# Designing a nanobody against a DUF2218 protein

The target is a DUF2218 domain-containing protein from Phenylobacterium sp.

Target sequence: MRSSSTIVTDHSHLYMAQLCHHFVDGAVAVLRDREGRIAFEAGEVYLRSSPVTLMILAQAPEPEALSVLEQTVEDQLRRLAEREPDLDVEWRRAPQPVDARP

Starting nanobody, numbered sequentially like the target: QVQLVESGGGLVQPGGSLRLSCAASGFTADGAIMGWFRQDPGKEREFVAALRWSSGRAAYADSVKGRFTISRDNAKNTLYLQMNNPKPEDTAVYYCARILDYFDVDDRDNYGYWGQGTQVTVSS

Structure prediction before any mutation:
């Protein structure tokens, strides 16, 4: 199961790097260029940044596990984004196949 | 059907101001991401600004940051671009757009609905 969030922000690279750094002790995190990946026990989170967008893709085998990933990443992102307290983190559960562009 | 109609374009002096409007119809604004793009003759449309409708949170191209403000009015279902201190290089056709594929908001290929465009000319 997959869920994604597209976040409009000028701080996308910073937030992605900080998220990956935060979770390095509890998960396997990889940060490369405009992409990040965090392997949690419950599933995986993929991140991508552009100058104006942070995209987060969460993947887990079951809806409850997916919700845990969403909450875990969203909670930490909101702590990092103190200067953007109204940051809009909306999760969209994509139907299969995923509609992502290459 | 989603329809987008721009207005407010015209001639403006450097250092002046101009407000573009985009009347939107045929969609519920909740969850939408909308943007402004601009195009010089012979070039591709380039990103100007984008806004998440529900929160009003916005992001801008570096070239317009601090000078342009994107906003919306829920009651009028209208997106705005306030252009302050325009420069001759801001001369372009300005397009209102709504995202279709929720990926990078500065990528014109992710937008599926476009207005007809409105010409803005900044005198040199």
């Amino acid at each position: 199961m997959r869920s994604s969030s597209t976040i409009v922000t000028d701080h996308s690279h910073l937030y992605m790097a900080q998220l990956c750094h935060h979770f390095v002790d509890g998960a396997v995190a990889v940060l490369r260029d405009r992409e990040g990946r965090i392997a949690f026990e419950a599933g995986e989170v993929y991140l991508r940044s552009s100058p104006v967008t942070l995209m987060i893709l969460a993947q887990a085998p079951e809806p409850e596990a997916l919700s845990v990933l969403e909450q875990t990443v969203e909670d930490q992102l909101r702590r990092l984004a103190e200067r953007e307290p109204d940051l809009d983190v909306e999760w969209r559960r994509a139907p299969q196949p995923v509609d992502a562009r290459p | 059907q989603v329809q987008l109609v721009e207005s407010g374009g015209g001639l403006v002096q450097p250092g002046g101001s101009l407000r573009l409007s985009c009347a939107a119809s045929g969609f519920t604004a909740d969850g939408a991401i909308m943007g402004w793009f601009r195009q010089d003759p012979g070039k591709e449309r380039e990103f100007v600004a984008a806004l998440r409708w529900s929160s009003g949170r916005a992001a801008y191209a570096d070239s317009v940051k601090g000078r342009f403000t994107i906003s919306r009015d829920n009651a009028k279902n209208t997106l705005y671009l306030q252009m302050n201190n325009p420069k001759p290089e801001d001369t372009a056709v300005y397009y209102c757009a709504r995202i279709l594929d929720y990926f990078d908001v500065d990528d014109r290929d992710n937008y599926g609905y476009w207005g007809q465009g409105t010409q803005v000319t900044v005198s040199s």

Every structure and binding effect described here is computed, not measured.

## CDR1 and CDR2

Problem, step 1. How does the starting nanobody respond to Ser54Tyr+Arg57Lys+Ala59Leu in CDR2?

Solution. It comes out far behind in the prediction, with no reliable docking. Originally, Ser54 hydrogen-bonds to target Asp88, Arg57 forms a salt bridge with target Glu84, and Ala59 rests on target Val52. Enlarging the small residues may crowd the interface, but no single substitution can be blamed.

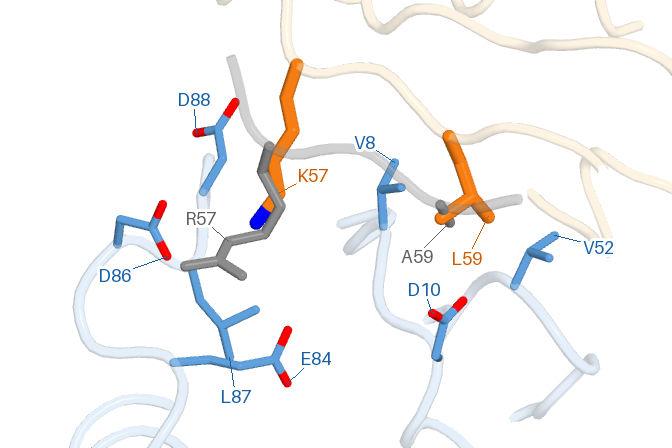
Arg57Lys and Ala59Leu near target Val8, Val52 and Glu84, with old side chains gray, new ones orange and target residues blue. In every panel, a dashed line is a polar contact in that particular model; the text follows the consensus of the predictions, so the two can differ.

Problem, step 2. What does Arg57Lys do alone?

Solution. It is predicted to be beneficial and becomes the incumbent, the design to beat. Lysine keeps the salt bridge to target Glu84 and leans on target Asp86, whereas arginine lay against target Val8 and Leu87. Binder Arg52 loses its salt bridge to target Asp88. These contacts do not clearly explain the gain.

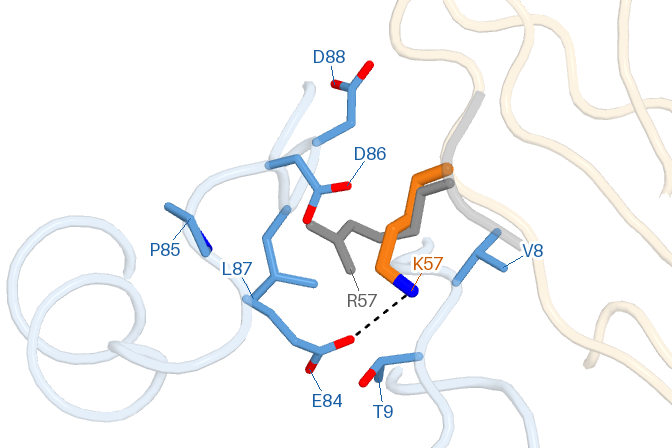
Arg57Lys beside target Val8, Glu84, Asp86 and Leu87.

Problem, step 3. What follows from Ile33Trp in CDR1?

Solution. The modelled interface deteriorates. Isoleucine touches target Thr6, while tryptophan also reaches target Val8, and the pose shifts. Some packing is gained, but binder Arg52 loses its hydrogen bond to the target's Thr6 backbone, and binder Ser54 its bond to target Asp88. The large ring probably pushes CDR2 out of alignment.

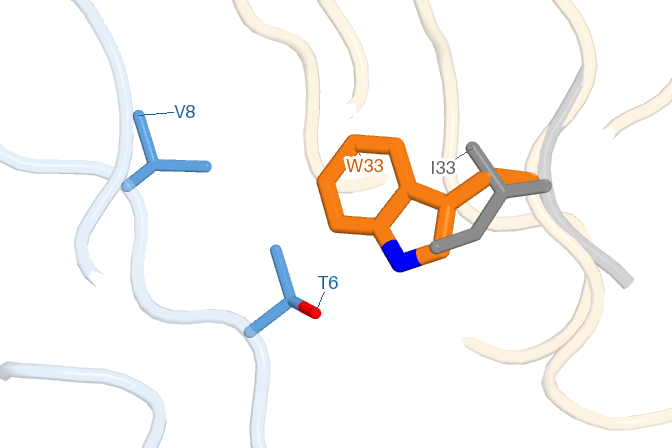
Ile33Trp by target Thr6 and Val8, with the old binder laid onto the new pose.

## Across the three binding loops

Problem, step 4. How does Asp104Asn, in CDR3, compare with the incumbent?

Solution. It is far inferior by the score, and its placement is uncertain. Asp104 pairs with target Arg48 and sits against target Ser50. Asparagine has a similar shape but no charge, which suggests that this design depends on an acid near that arginine.

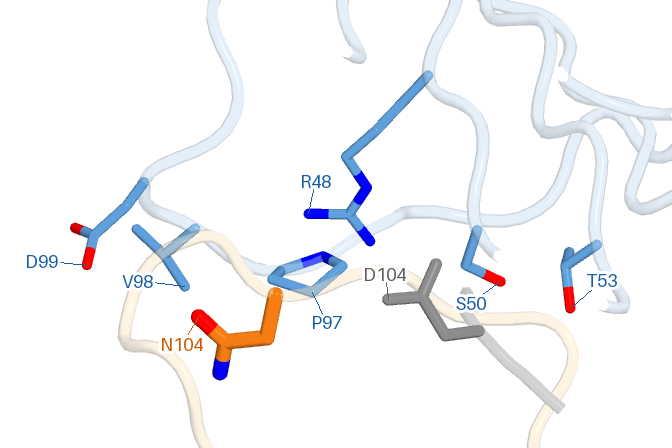
Asp104Asn near target Arg48, Ser50 and Thr53, with the variant laid onto the earlier pose.

Problem, step 5. What is the effect of Ala59Phe in CDR2?

Solution. It is predicted to destabilize the complex severely, leaving no dependable pose. The alanine's methyl group already meets target Val52, so there is probably too little room for a ring.

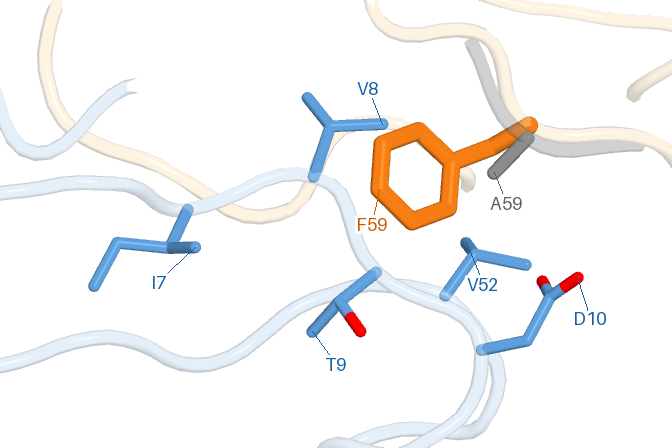
Ala59Phe near target Val8 and Val52, with the variant laid onto the earlier pose.

Problem, step 6. How does Asp30Glu+Lys57Tyr+Val105Ile fare, with a substitution in each CDR?

Solution. The variant falls far behind in the prediction and cannot be placed with confidence. In the incumbent, Asp30 has no lasting target contact, Lys57 pairs with target Glu84, and Val105 touches target Val52 while its backbone bonds to target Thr53. Removing the positive charge is a plausible cause, though not an isolated one.

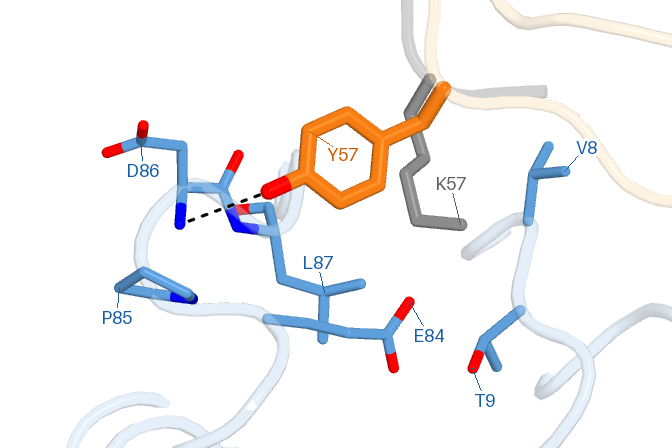
Lys57Tyr beside target Glu84, Asp86 and Leu87.

Problem, step 7. What happens with Ala58Val+Ala59Tyr+Asp106Tyr, in CDR2 and CDR3?

Solution. The set is predicted to be strongly deleterious, and no convincing complex forms. Binder Ala58 only grazes target Val8, while binder Ala59 and Asp106 both lie against target Val52. Crowding there would fit step 5, although any of these substitutions could contribute.

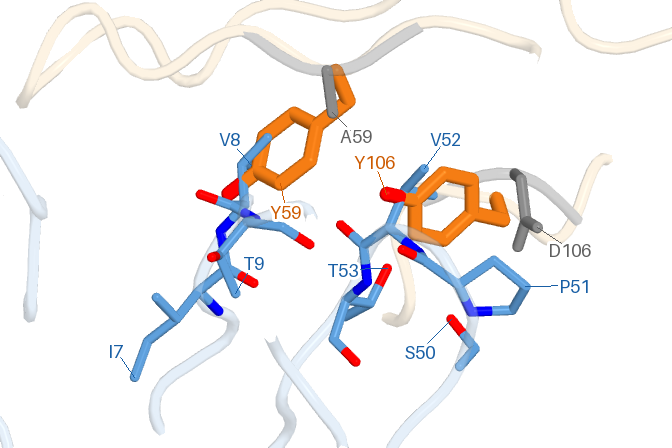
Asp106Tyr and Ala59Tyr around target Val52, with the variant laid onto the earlier pose.

Problem, step 8. Where does Arg52Lys+Lys57Met+Asp104Ser, in the same loops, rank?

Solution. It is inferior by the score, though it still docks. Lys52 preserves the bond to the target's Thr6 backbone and adds a salt bridge to target Asp88. Met57, however, merely brushes target Glu84, and Ser104 touches target Met55 instead of pairing with target Arg48. Binder Asp106 gains a hydrogen bond to target Ser50, and binder Phe103 leaves target Met55. The lost charge pairs may outweigh the gains.

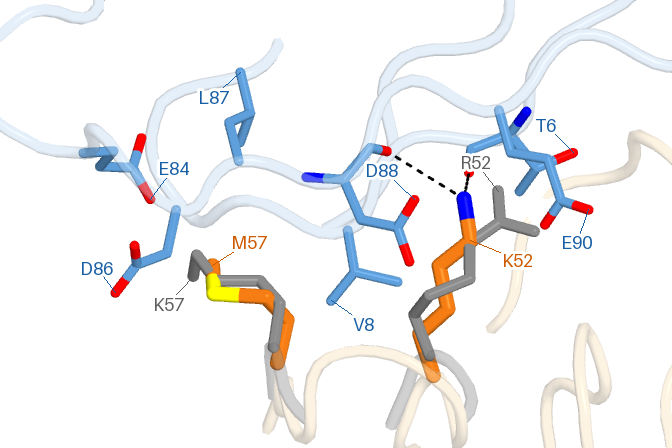
Arg52Lys and Lys57Met near target Thr6, Glu84 and Asp88.

Problem, step 9. What does Ala58Trp do in CDR2?

Solution. The modelled interface deteriorates sharply, and the binding position becomes uncertain. Alanine makes only glancing contact with target Val8, but that need not mean there is space to fill. Tryptophan may clash or distort the loop.

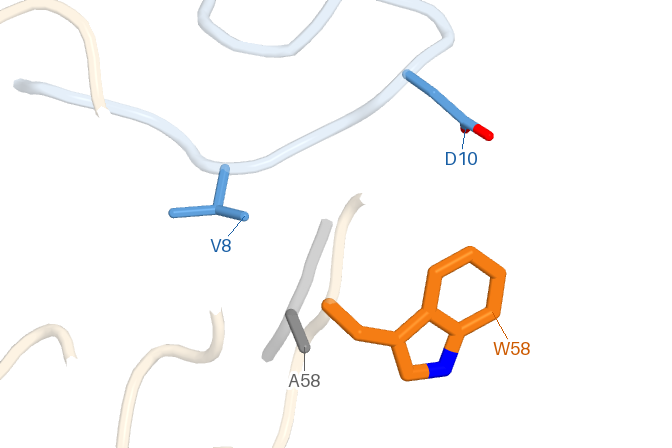
Ala58Trp near target Val8 and Asp10.

Problem, step 10. How does the incumbent take Ser55Leu+Phe103Val+Asp106Gln, in CDR2 and CDR3?

Solution. The result is far inferior by the score, without a trustworthy pose. Ser55 donates a hydrogen bond to target Asp88, which a leucine side chain cannot do. Phe103's contacts with target Met55 and Pro97 and Asp106's with target Val52 are also at stake, so the cause stays open.

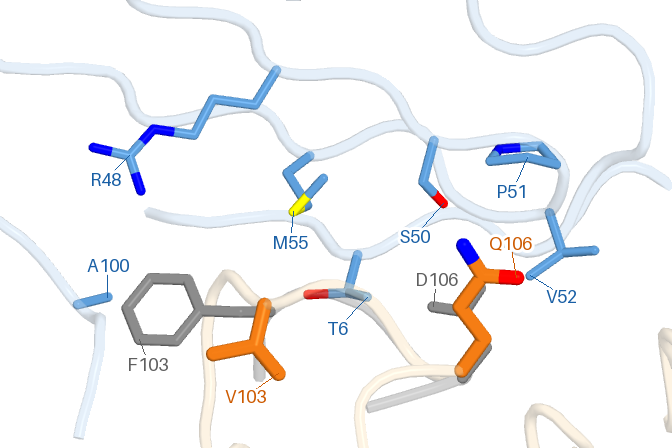
Phe103Val and Asp106Gln near target Arg48, Val52 and Met55.

## CDR3 and the arginines of CDR2

Problem, step 11. What comes of Asp104Val?

Solution. A large destabilization is predicted, again with no settled docking. Like asparagine, valine cannot form a salt bridge with target Arg48, and it probably offers too little surface to compensate.

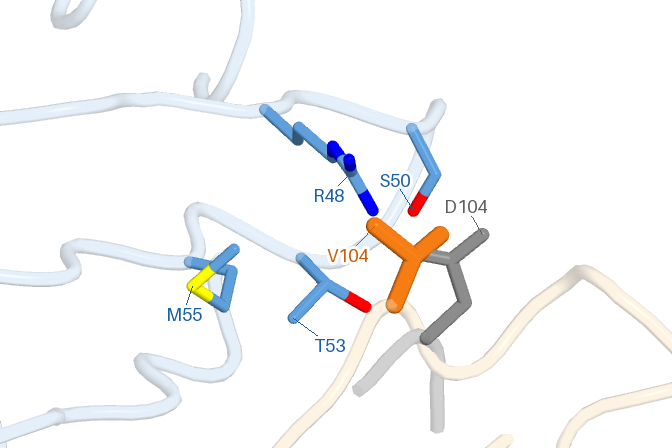
Asp104Val among target Arg48, Ser50, Thr53 and Met55.

Problem, step 12. What comes of Phe103Asp, one position earlier?

Solution. It comes out ahead in the prediction and joins Lys57 in the new incumbent. The ring lay against target Met55 and Pro97, whereas aspartate forms a salt bridge with target Arg48. Binder Asp104 now only skims that arginine, so position 103 appears to take over the pairing, perhaps from a better angle.

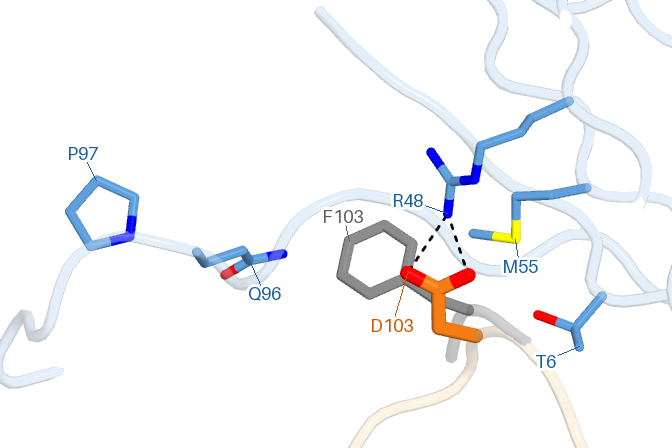
Phe103Asp near target Arg48, Met55 and Pro97.

Problem, step 13. How does Arg52Asn+Ala58Phe+Asp106Phe perform?

Solution. It is predicted to be highly deleterious and has no credible pose. Binder Arg52 bonds to the target's Thr6 backbone, lies along target Asp88 and pairs with target Glu90. Asparagine lacks that reach and charge, and the new rings may crowd target Val8 and Val52. Their effects cannot be separated.

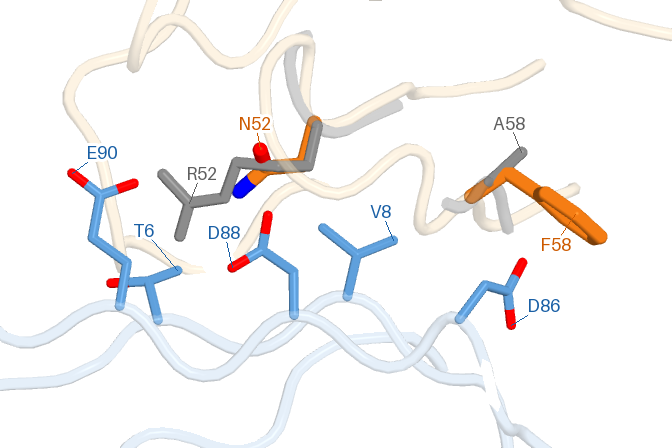
Arg52Asn and Ala58Phe near target Thr6, Val8, Asp88 and Glu90, with the variant laid onto the earlier pose.

Problem, step 14. What does Tyr102Asp do in CDR3?

Solution. It comes out behind in the prediction. Tyrosine lies against target Arg92 and bonds through its backbone to target Thr6. Aspartate gains a salt bridge to that arginine but touches the threonine without the hydrogen bond. Binder Arg52 also loses its contacts with target Asp88 and Glu90. The new charge pair apparently cannot repay these losses.

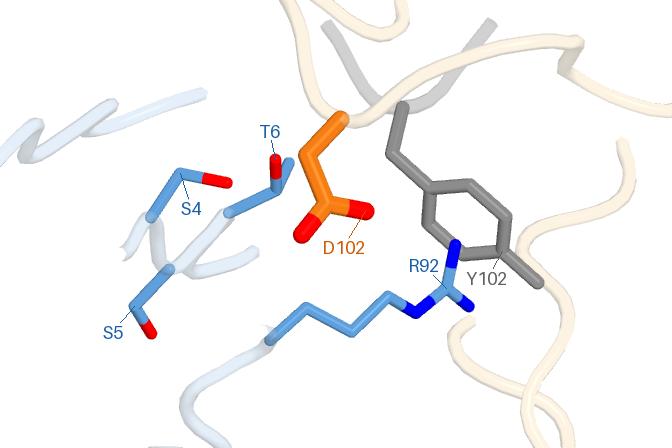
Tyr102Asp near target Thr6 and Arg92.

Problem, step 15. How does Lys57Arg+Asp104Phe+Val105Ile compare with the incumbent?

Solution. The modelled interface improves greatly, and all three substitutions are carried forward. Arg57 keeps the salt bridge to target Glu84 and regains target Val8 and Leu87. Phe104 spreads over target Arg48, Ser49, Ser50, Thr53 and Met55, where aspartate made little contact. Ile105 retains valine's contacts and also reaches target Val8. Binder Asp103 now touches target Met55 and binder Asp106 bonds to target Ser50, although binder Ser54 loses its bond to target Asp88.

Credit belongs to the set. A reasonable inference is that, with Asp103 balancing the target's arginine, position 104 is free to trade charge for broad packing.

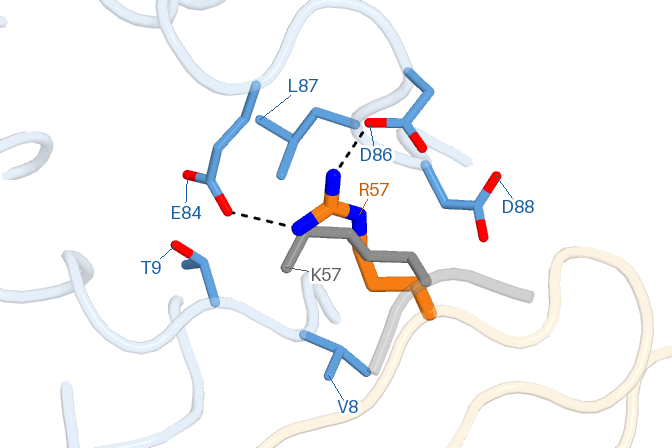
Lys57Arg beside target Val8, Glu84 and Leu87.

Problem, step 16. What does the reversion Asp103Phe do in this setting?

Solution. It is predicted to destabilize the complex. Phenylalanine still touches target Met55, but the salt bridge to target Arg48 disappears. Binder Phe104 also loses target Met55, and binder Ile33 loses target Thr6. As in step 12, the acid appears to suit this spot better than the ring.

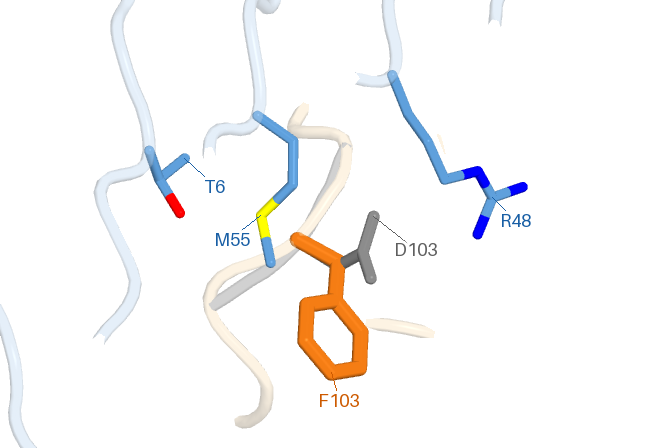
Asp103Phe near target Thr6, Arg48 and Met55.

Problem, step 17. What is the effect of Tyr102Phe?

Solution. It is predicted to be neutral, and the incumbent keeps its tyrosine. Either residue bonds through its backbone to target Thr6 and rests on target Arg92, so the hydroxyl seems dispensable.

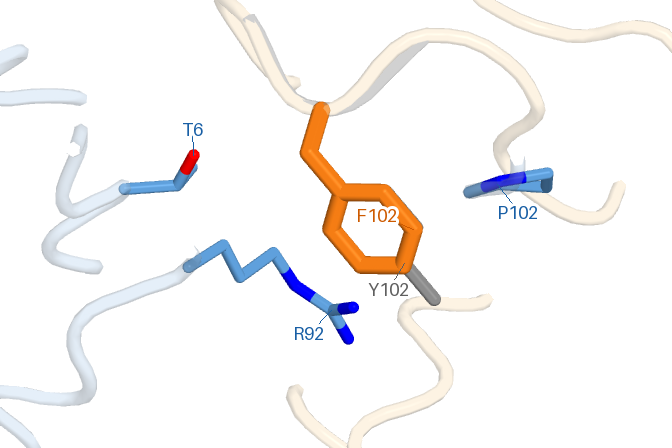
Tyr102Phe near target Thr6 and Arg92.

## The whole interface

The best design comes from step 15 and is far superior to the start by the score, with a confidently modelled interface. Because position 57 returns to arginine, its net change is Phe103Asp+Asp104Phe+Val105Ile.

Final nanobody: QVQLVESGGGLVQPGGSLRLSCAASGFTADGAIMGWFRQDPGKEREFVAALRWSSGRAAYADSVKGRFTISRDNAKNTLYLQMNNPKPEDTAVYYCARILDYDFIDDRDNYGYWGQGTQVTVSS

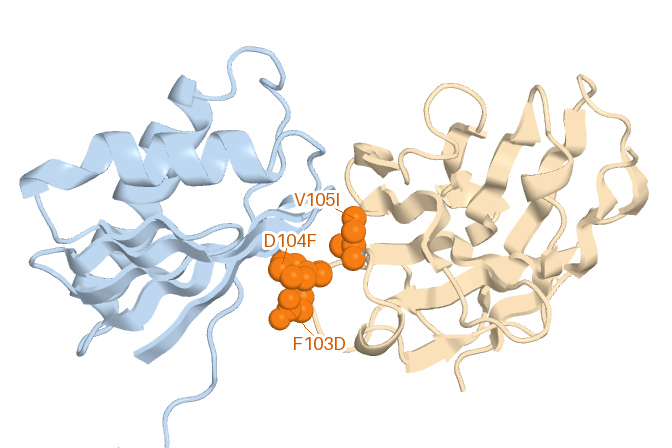
The final complex, with the target pale blue, the binder pale orange and side chains that differ from the start as orange spheres.

In CDR3, the predictions favor an aromatic ring at 102 against target Arg92 and an acid at 103 for target Arg48. With that acid present, they favor phenylalanine at 104 across the target's strands, together with isoleucine at 105 between target Val8 and Val52. Backbone hydrogen bonds from binder 102 and 105 to target Thr6 and Thr53 help align the loop, and binder Asp106 bonds to target Ser50.

On the target's acidic side, they favor long, positive side chains: binder Arg52 for target Asp88 and Glu90, and arginine or lysine at 57 for target Glu84. Binder Ser55 adds a hydrogen bond to target Asp88. From the framework, Lys65 pairs with target Asp10 and Phe47 covers target Val52, though neither is varied here.

The predictions argue against bulky rings at binder positions 33, 58 and 59, against aspartate at 102, and against leaving target Arg48 without an acidic partner. Removing the charge at 52 or 57, or enlarging 106, also looks risky, but that evidence comes only from combined substitutions.